The site on this cyanobacterial chemotaxis protein, CheW, poses a mixed chemical problem. Nonpolar side chains on its strands lie beside loops that offer hydroxyl groups, backbone groups and a carboxylate. A binder has to cover the nonpolar surface while finding partners for the polar groups it buries. Every structure here is computed, and each outcome reflects a prediction about the interface, not a measured affinity.

Target sequence: MHDDLELEKLIVFAIANYHLALPIDQVLRVINYPTDTSKPLEKVGLIQLGRHTIKVINLSQRLELDQSTHSAQCPFLMLIRGLNQELCGIPIPIPPDVIEISTEALQPLEWSPAASPLLATVSHAAVVNRENATLSILLLDLRRVLVAPGQKLLGTSLAQL

Starting design, a 63-residue minibinder: MEGMTEEELAREFRRALRENYALRKSGEGSPEERERRKARIYRRMDELLRILPRMSFERRLRQ

Computed backbone of the complex, before any changes:
Amino acid sequence: MHDDLELEKLIVFAIANYHLALPIDQVLRVINYPTDTSKPLEKVGLIQLGRHTIKVINLSQRLELDQSTHSAQCPFLMLIRGLNQELCGIPIPIPPDVIEISTEALQPLEWSPAASPLLATVSHAAVVNRENATLSILLLDLRRVLVAPGQKLLGTSLAQL
Amino acid sequence: MEGMTEEELAREFRRALRENYALRKSGEGSPEERERRKARIYRRMDELLRILPRMSFERRLRQ
């Protein structure tokens, strides 16, 4: 019996009191949010990173999360590979962490019309115990995140501008 | 749900996950009854997630 073949490596990051996760192979790297670039591009949800124009995915807005209790400051940008190999960035308030979790601990969630915008993008959820703390982790399905109602991005259709 | 501790909130979320698992495996009940139960579980999870406490696992969850 192979009891060690059921581990998953996840990148876990915090947004608006939620601990969200992506499979580690979907995250390219985490950088400081570029502060000295292209303010006109930021108005349409883009930033310039070297020769790359990066689509910015504001998860709080896209998932309709409540931000009233937390700062909106996101000094870090988590670079991810989006649909069709598109390079995207998720602004985050603190550096993410890597965890290993058993696939047994990851409980699948079926899509449901009763799901909130957040739960509609979650493929699995887990509750883990760490040092007397009990944590809830939500594994995002990036495909669902990227085609959510906000895919016209920050209120502007990028394809038509 | 006011007054619940972080641990109590997480325990209730784990319970909701177990109920969802049991519903998926059971097959009991009419399609309408099963959908009503699933909707109730998802509503419960949404309520818990809105008040989930901040996680304090930065250094403790490092690989």
């Amino acid at each position: 019996m192979h009891d060690d073949l059921e581990l998953e490596k996840l990148i876990v990051f915090a947004i608006a009191n939620y601990h969200l996760a992506l499979p580690i192979d979907q995250v390219l790297r985490v950088i400081n949010y570029p502060t000295d670039t292209s303010k006109p591009l930021e108005k349409v949800g883009l930033i310039q990173l070297g020769r790359h124009t990066i689509k910015v995915i504001n998860l709080s807005q896209r998932l309709e999360l409540d931000q009233s209790t937390h700062s909106a400051q996101c000094p870090f940008l988590m670079l991810i590979r989006g649909l069709n190999q598109e390079l995207c960035g998720i602004p985050i308030p603190i550096p993410p962490d890597v965890i290993e979790i058993s696939t047994e601990a990851l409980q699948p969630l079926e899509w449901s019309p009763a799901a909130s915008p957040l739960l509609a993008t979650v493929s699995h959820a887990a509750v883990v115990n760490r040092e007397n703390a009990t944590l809830s982790i939500l594994l995002l399905d990036l495909r669902r995140v990227l085609v959510a109602p906000g895919q016209k991005l920050l209120g502007t259709s990028l394809a038509q501008l | 749900m006011e007054g619940m501790t972080e641990e109590e909130l997480a325990r209730e979320f784990r319970r909701a996950l177990r109920e969802n698992y049991a519903l998926r495996k059971s097959g009991e009940g009419s399609p309408e009854e099963r959908e009503r139960r699933k909707a109730r579980i998802y509503r419960r999870m949404d309520e818990l997630l809105r008040i989930l406490p901040r996680m304090s696992f930065e250094r403790r969850l490092r690989q």

The binder meets the site with two helices. On helix 1, A10, F13, R14 and L17 lie against a surface that includes target A125, V127 and T134, while R24 pairs with target E110. On helix 2, Y42 and D46 hydrogen-bond to the target loop running from E110 to S116, and M45 and L49 cover nonpolar side chains. Each trial makes one edit to the parent, the best design up to that point.

## Trial 1: A39Y

With A39Y, on helix 2, the design is predicted to bind worse. The parent's alanine only grazes target A114, and the tyrosine variant cannot be placed reliably on the target. There may be too little room beside this loop for an aromatic ring. The parent keeps A39.

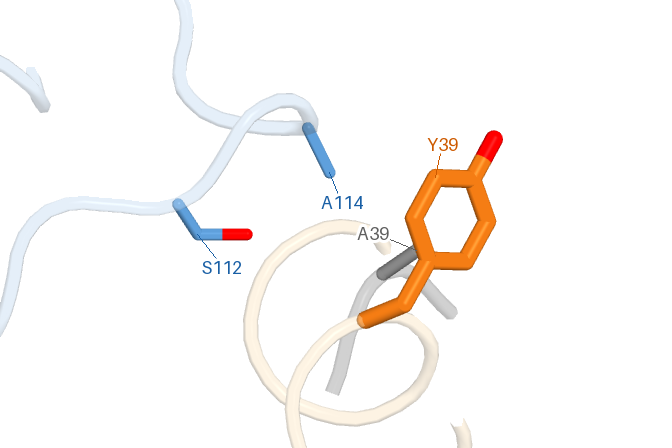
A39Y near target S112 and A114, with the old side chain in gray, the new one in orange and target residues in blue. Only one of the repeated predictions is pictured each time, with dashes for its possible hydrogen bonds; some don't hold up in repeat predictions, and the text doesn't count them.

## Trial 2: F57H

F57H, late in helix 2, gives a better predicted binder and becomes the parent. The phenylalanine lies against target H19 and L135, whereas the histidine only brushes target S68 in a repositioned complex. Binder P53 gains contact with target D66, and binder L52 leaves target S136. The smaller, more polar ring makes little contact itself, so the benefit may come from how the whole binder settles.

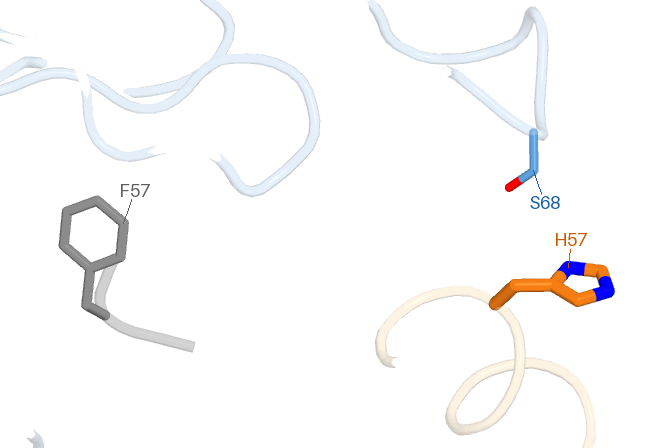
F57H near target S68, with the old binder laid onto the new pose.

## Trial 3: L49F

Predicted affinity falls sharply with L49F. In the parent, this helix 2 leucine nestles among target Y18, L119 and L138, and its backbone hydrogen-bonds to Y18. The variant has no dependable docked arrangement. Phenylalanine is also hydrophobic, which suggests that the patch selects for shape and that a larger, flat ring fits poorly. L49 stays.

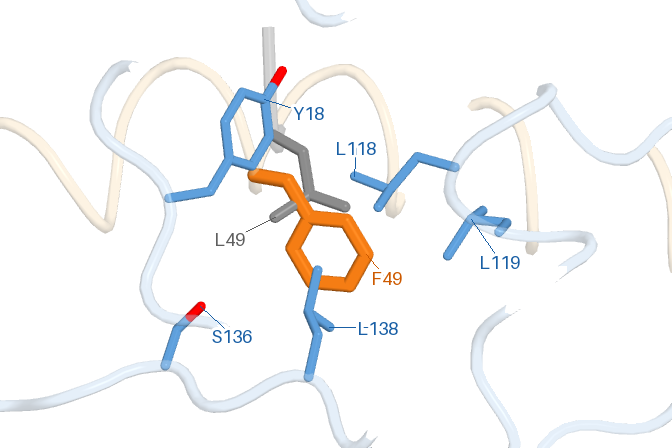
L49F among target Y18, L118, L119, S136 and L138.

## Trial 4: R24K

R24K, on helix 1, makes the design less likely to bind, by the model. Lysine keeps the salt bridge to target E110 but loses arginine's contact with target P108. Elsewhere, binder K38 gains a salt bridge to E110 and binder P53 parts from target D66. The charge pairing survives, and these changes do not single out a cause. The edit is dropped.

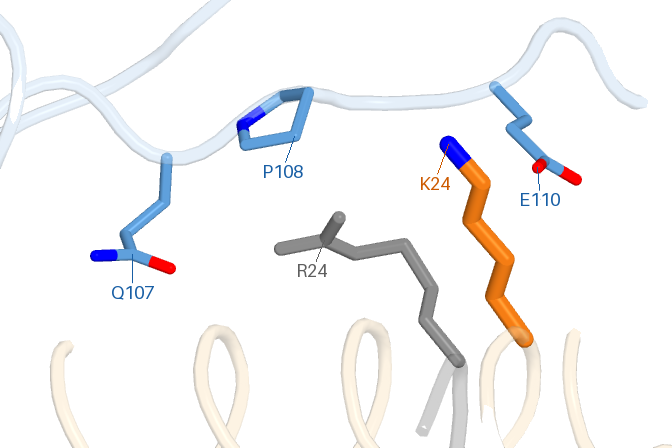
R24K beside target Q107, P108 and E110.

## Trial 5: S56I

S56I, on helix 2, leaves predicted affinity about the same. Serine hydrogen-bonds to target N17, and isoleucine, lacking a hydroxyl, keeps only the contact. Binder P53 and H57 gain contacts with target N17 and T69, respectively. Binder F13 leaves target L138, binder M45 leaves target L119, and binder D46 loses its bond to the target S116 backbone. Gains and losses may offset each other, and the parent is unchanged.

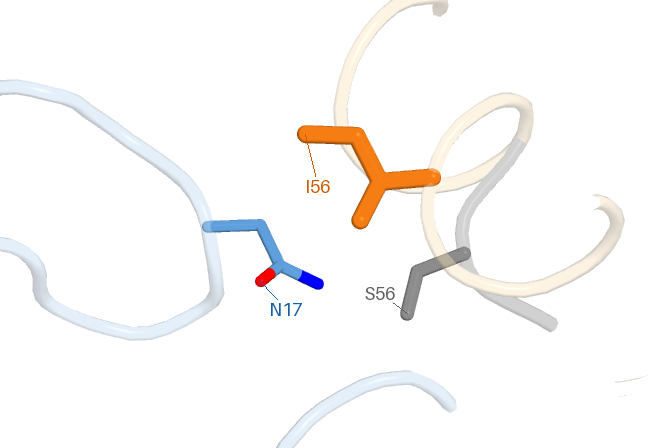
S56I beside target N17.

## Trial 6: L49A

The L49A variant is a far poorer predicted binder, and the model finds no convincing placement for it. A methyl group probably cannot span target Y18, L119 and L138 as leucine does. With both a larger and a smaller side chain faring badly, the patch appears to need a close fit. Leucine is retained.

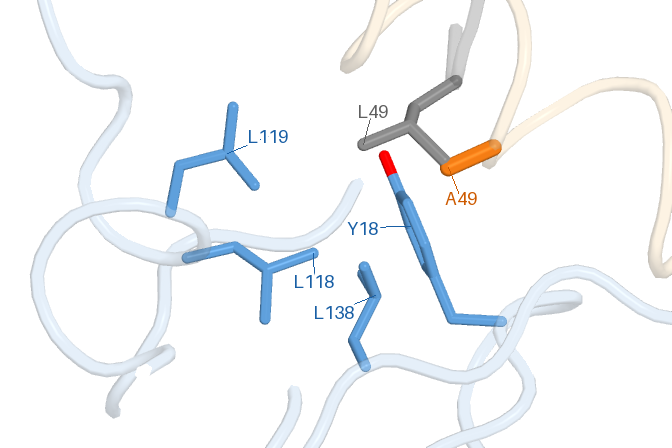
L49A among target Y18, L118, L119 and L138.

## Trial 7: R50I

Predicted affinity falls with R50I, on helix 2. Arginine makes only glancing contact with target Y18, and isoleucine makes no consistent contact with the target. Binder Y42 gains contact with target E110, but binder M45 and P53 lose target L119 and D66, respectively. The effect may be indirect, since a β-branched residue is less suited to a helix. R50 remains.

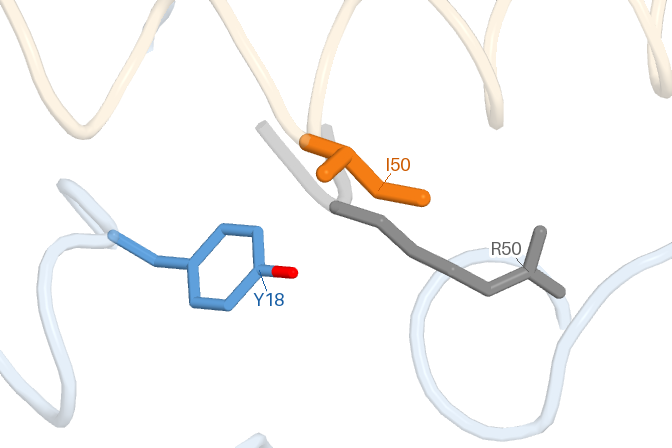
R50I near target Y18.

## Trial 8: Y42K

With Y42K, on helix 2, the design is much less likely to bind, by the model. Tyrosine hydrogen-bonds to the backbone of target E110 and rests against target S112 and A115. The lysine variant yields no trustworthy complex. A flexible, charged chain probably cannot replace a rigid ring that both covers the loop and positions a hydroxyl. The edit is discarded.

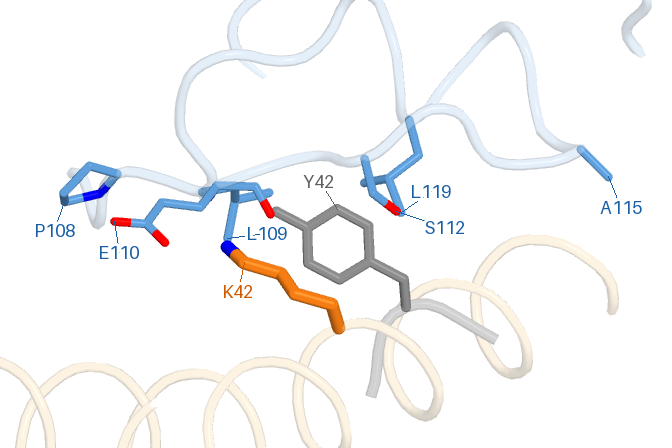
Y42K near target P108, L109, E110, S112, A115 and L119.

## Trial 9: L49E

L49E is predicted to bind far worse, and the position of the variant on the target is uncertain. Glutamate is near leucine in size, but would bring a carboxylate against target Y18, L119 and L138, where shedding water is likely to be costly. Together, the edits at this position suggest a need for both nonpolar character and the appropriate shape. The parent stands.

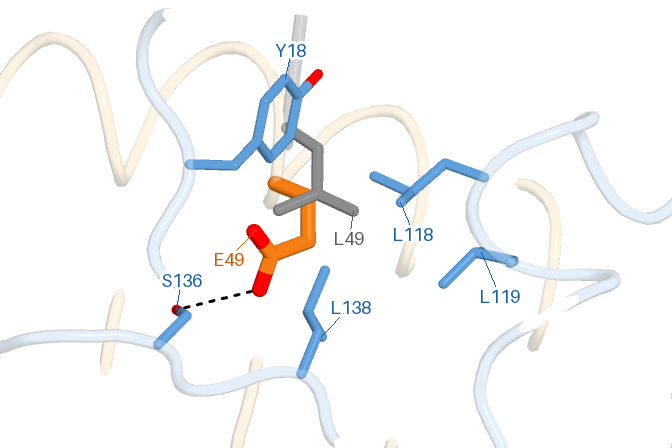
L49E among target Y18, L118, L119, S136 and L138.

## Trial 10: R14V

R14V, on helix 1, brings a large drop in predicted affinity. Valine still touches target V127, as arginine does, but the binder moves. Its L17 gains target L109, while its F13 leaves target L138, and its E35 and D46 lose hydrogen bonds to target S112 and the target S116 backbone, respectively. Arginine's reach or its greater helix propensity may help seat both helices. R14 is kept.

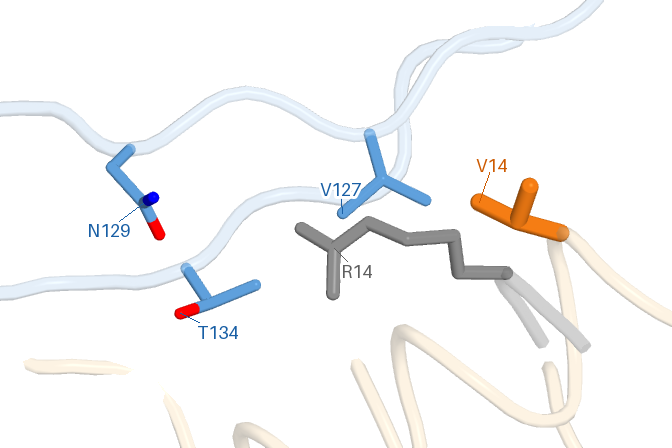
R14V near target V127, N129 and T134.

## Trial 11: N20S

The design carrying N20S, on helix 1, is a much poorer predicted binder. Asparagine hydrogen-bonds to the backbone of target P108, whereas serine makes no lasting contact, probably because it is too short. The binder sits differently, and its D46 loses target L119 and the bond to the target S116 backbone. Binder P53 trades target D66 for N17. The edit is not carried forward.

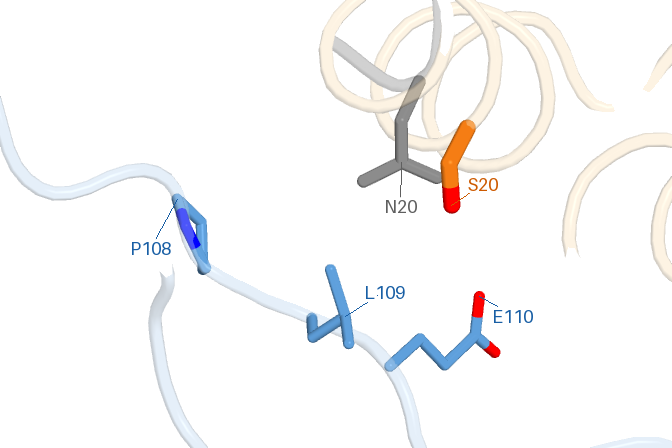
N20S beside target P108, L109 and E110.

## Trial 12: P53A

Predicted affinity rises sharply with P53A, on helix 2, and this variant becomes the parent. Proline touches target Y18 and D66, while alanine touches target N17 and Y18. Binder H57 gains target T69, although binder D46 loses its bond to the target S116 backbone and binder L49 leaves target L119. Alanine restores the backbone NH that proline lacks, so it may allow a more regular helix while staying small enough for a close approach.

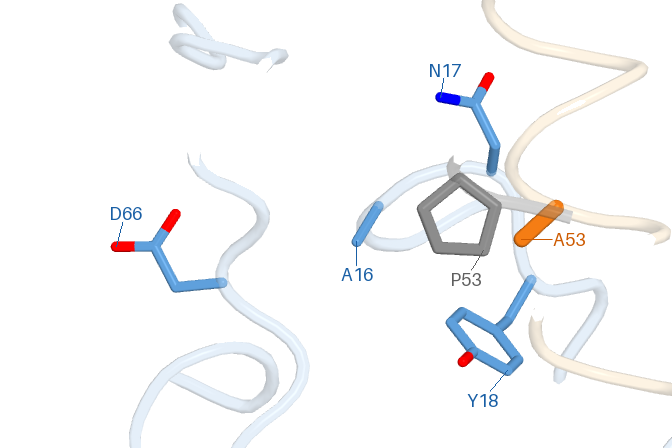
P53A near target A16, N17, Y18 and D66.

## Trial 13: A53K

A53K is predicted to bind far worse than the new parent. Alanine sits against target N17 and Y18, and with lysine the model cannot settle on a complex. Lysine also has a backbone NH and suits helices, so its length or charge is the likelier problem. A53 stays.

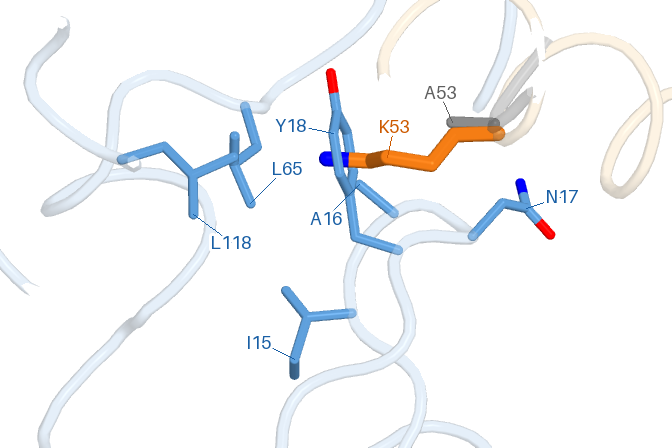
A53K near target I15, A16, N17, Y18, L65 and L118, with the variant laid onto the earlier design's pose.

## Trial 14: D46V

D46V, on helix 2, makes binding far less likely, by the model. The parent's aspartate still hydrogen-bonds to target S116, and the valine variant has no reliable placement. Valine cannot accept that bond, and its branching may also strain the helix, but this edit does not separate the two effects. The parent keeps aspartate.

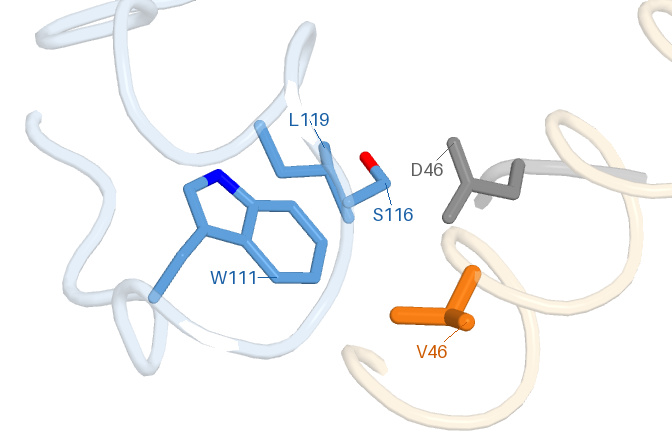
D46V near target W111, S116 and L119.

## Trial 15: G27T

Predicted affinity is essentially unchanged by G27T, in the loop between the binder's helices. Neither glycine nor threonine makes sustained contact with the target, which probably explains the tolerance. The edit is not adopted.

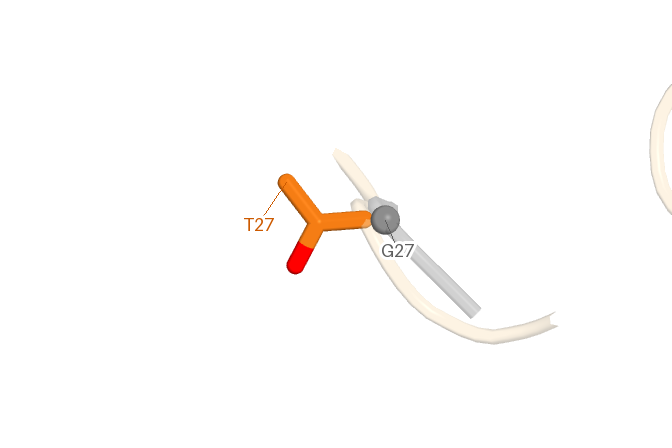
G27T, with no target residue close enough to be drawn.

## Trial 16: R24K

R24K, now made in the parent containing A53, gives about as good a predicted binder. Lysine still touches target E110, but loses the salt bridge and the contact with target P108. In trial 4, the same edit keeps the salt bridge and fares worse, so that interaction does not explain the outcomes. The effect may depend on the rest of the design. R24 is retained.

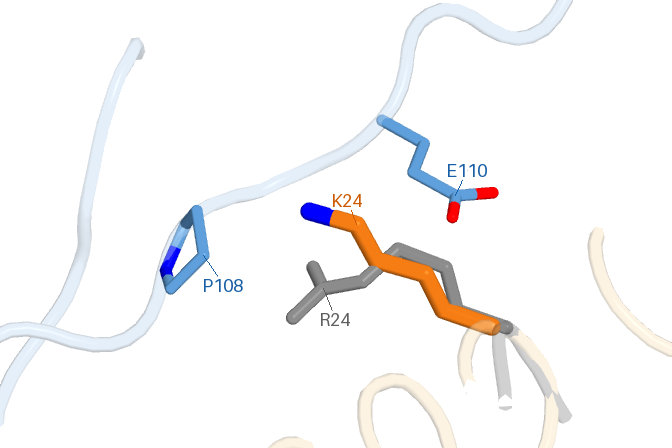
R24K beside target P108 and E110.

## The final design

The best design carries F57H and P53A. It is predicted to bind far better than the starting design, and its interface is modelled with confidence.

Final sequence: MEGMTEEELAREFRRALRENYALRKSGEGSPEERERRKARIYRRMDELLRILARMSHERRLRQ

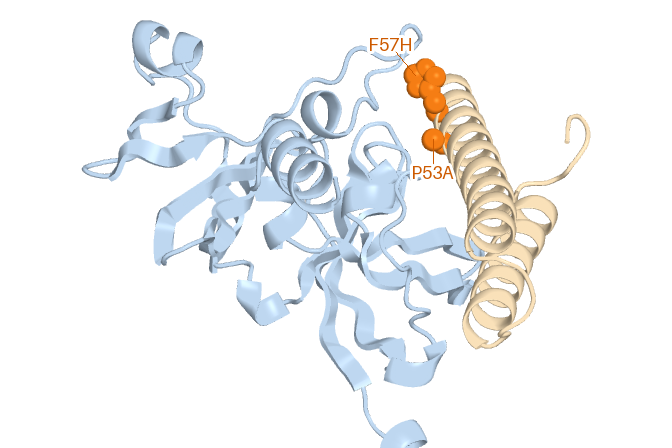
The whole final complex, with the target in pale blue, the binder in pale orange and the side chains that differ from the start as orange spheres.

## What this target wants from a binder

On helix 2, the predictions favor leucine at binder position 49, against target Y18 and L138, and a small, helix-forming residue at 53, against target N17 and Y18. Along the target's loop, they favor tyrosine at 42 to bond with the E110 backbone and aspartate at 46 to bond with S116. Histidine is preferred to phenylalanine at 57, where it finally rests against target T69.

On helix 1, they favor the longer polar side chains of N20 and R14, the latter reaching the target V127 backbone in the final model. Arginine at 24 is a milder preference that varies with the parent. Binder A10, F13, L17 and M45 supply nonpolar contacts, and binder E35 bonds to target S112, but none of these is tested by an edit.

The predictions disfavor an aromatic, very small or charged residue at 49, proline or lysine at 53, lysine at 42, serine at 20 and a bulky ring at 39. They also disfavor the β-branched replacements tried at 14, 46 and 50, although such residues are tolerated at 27 and 56.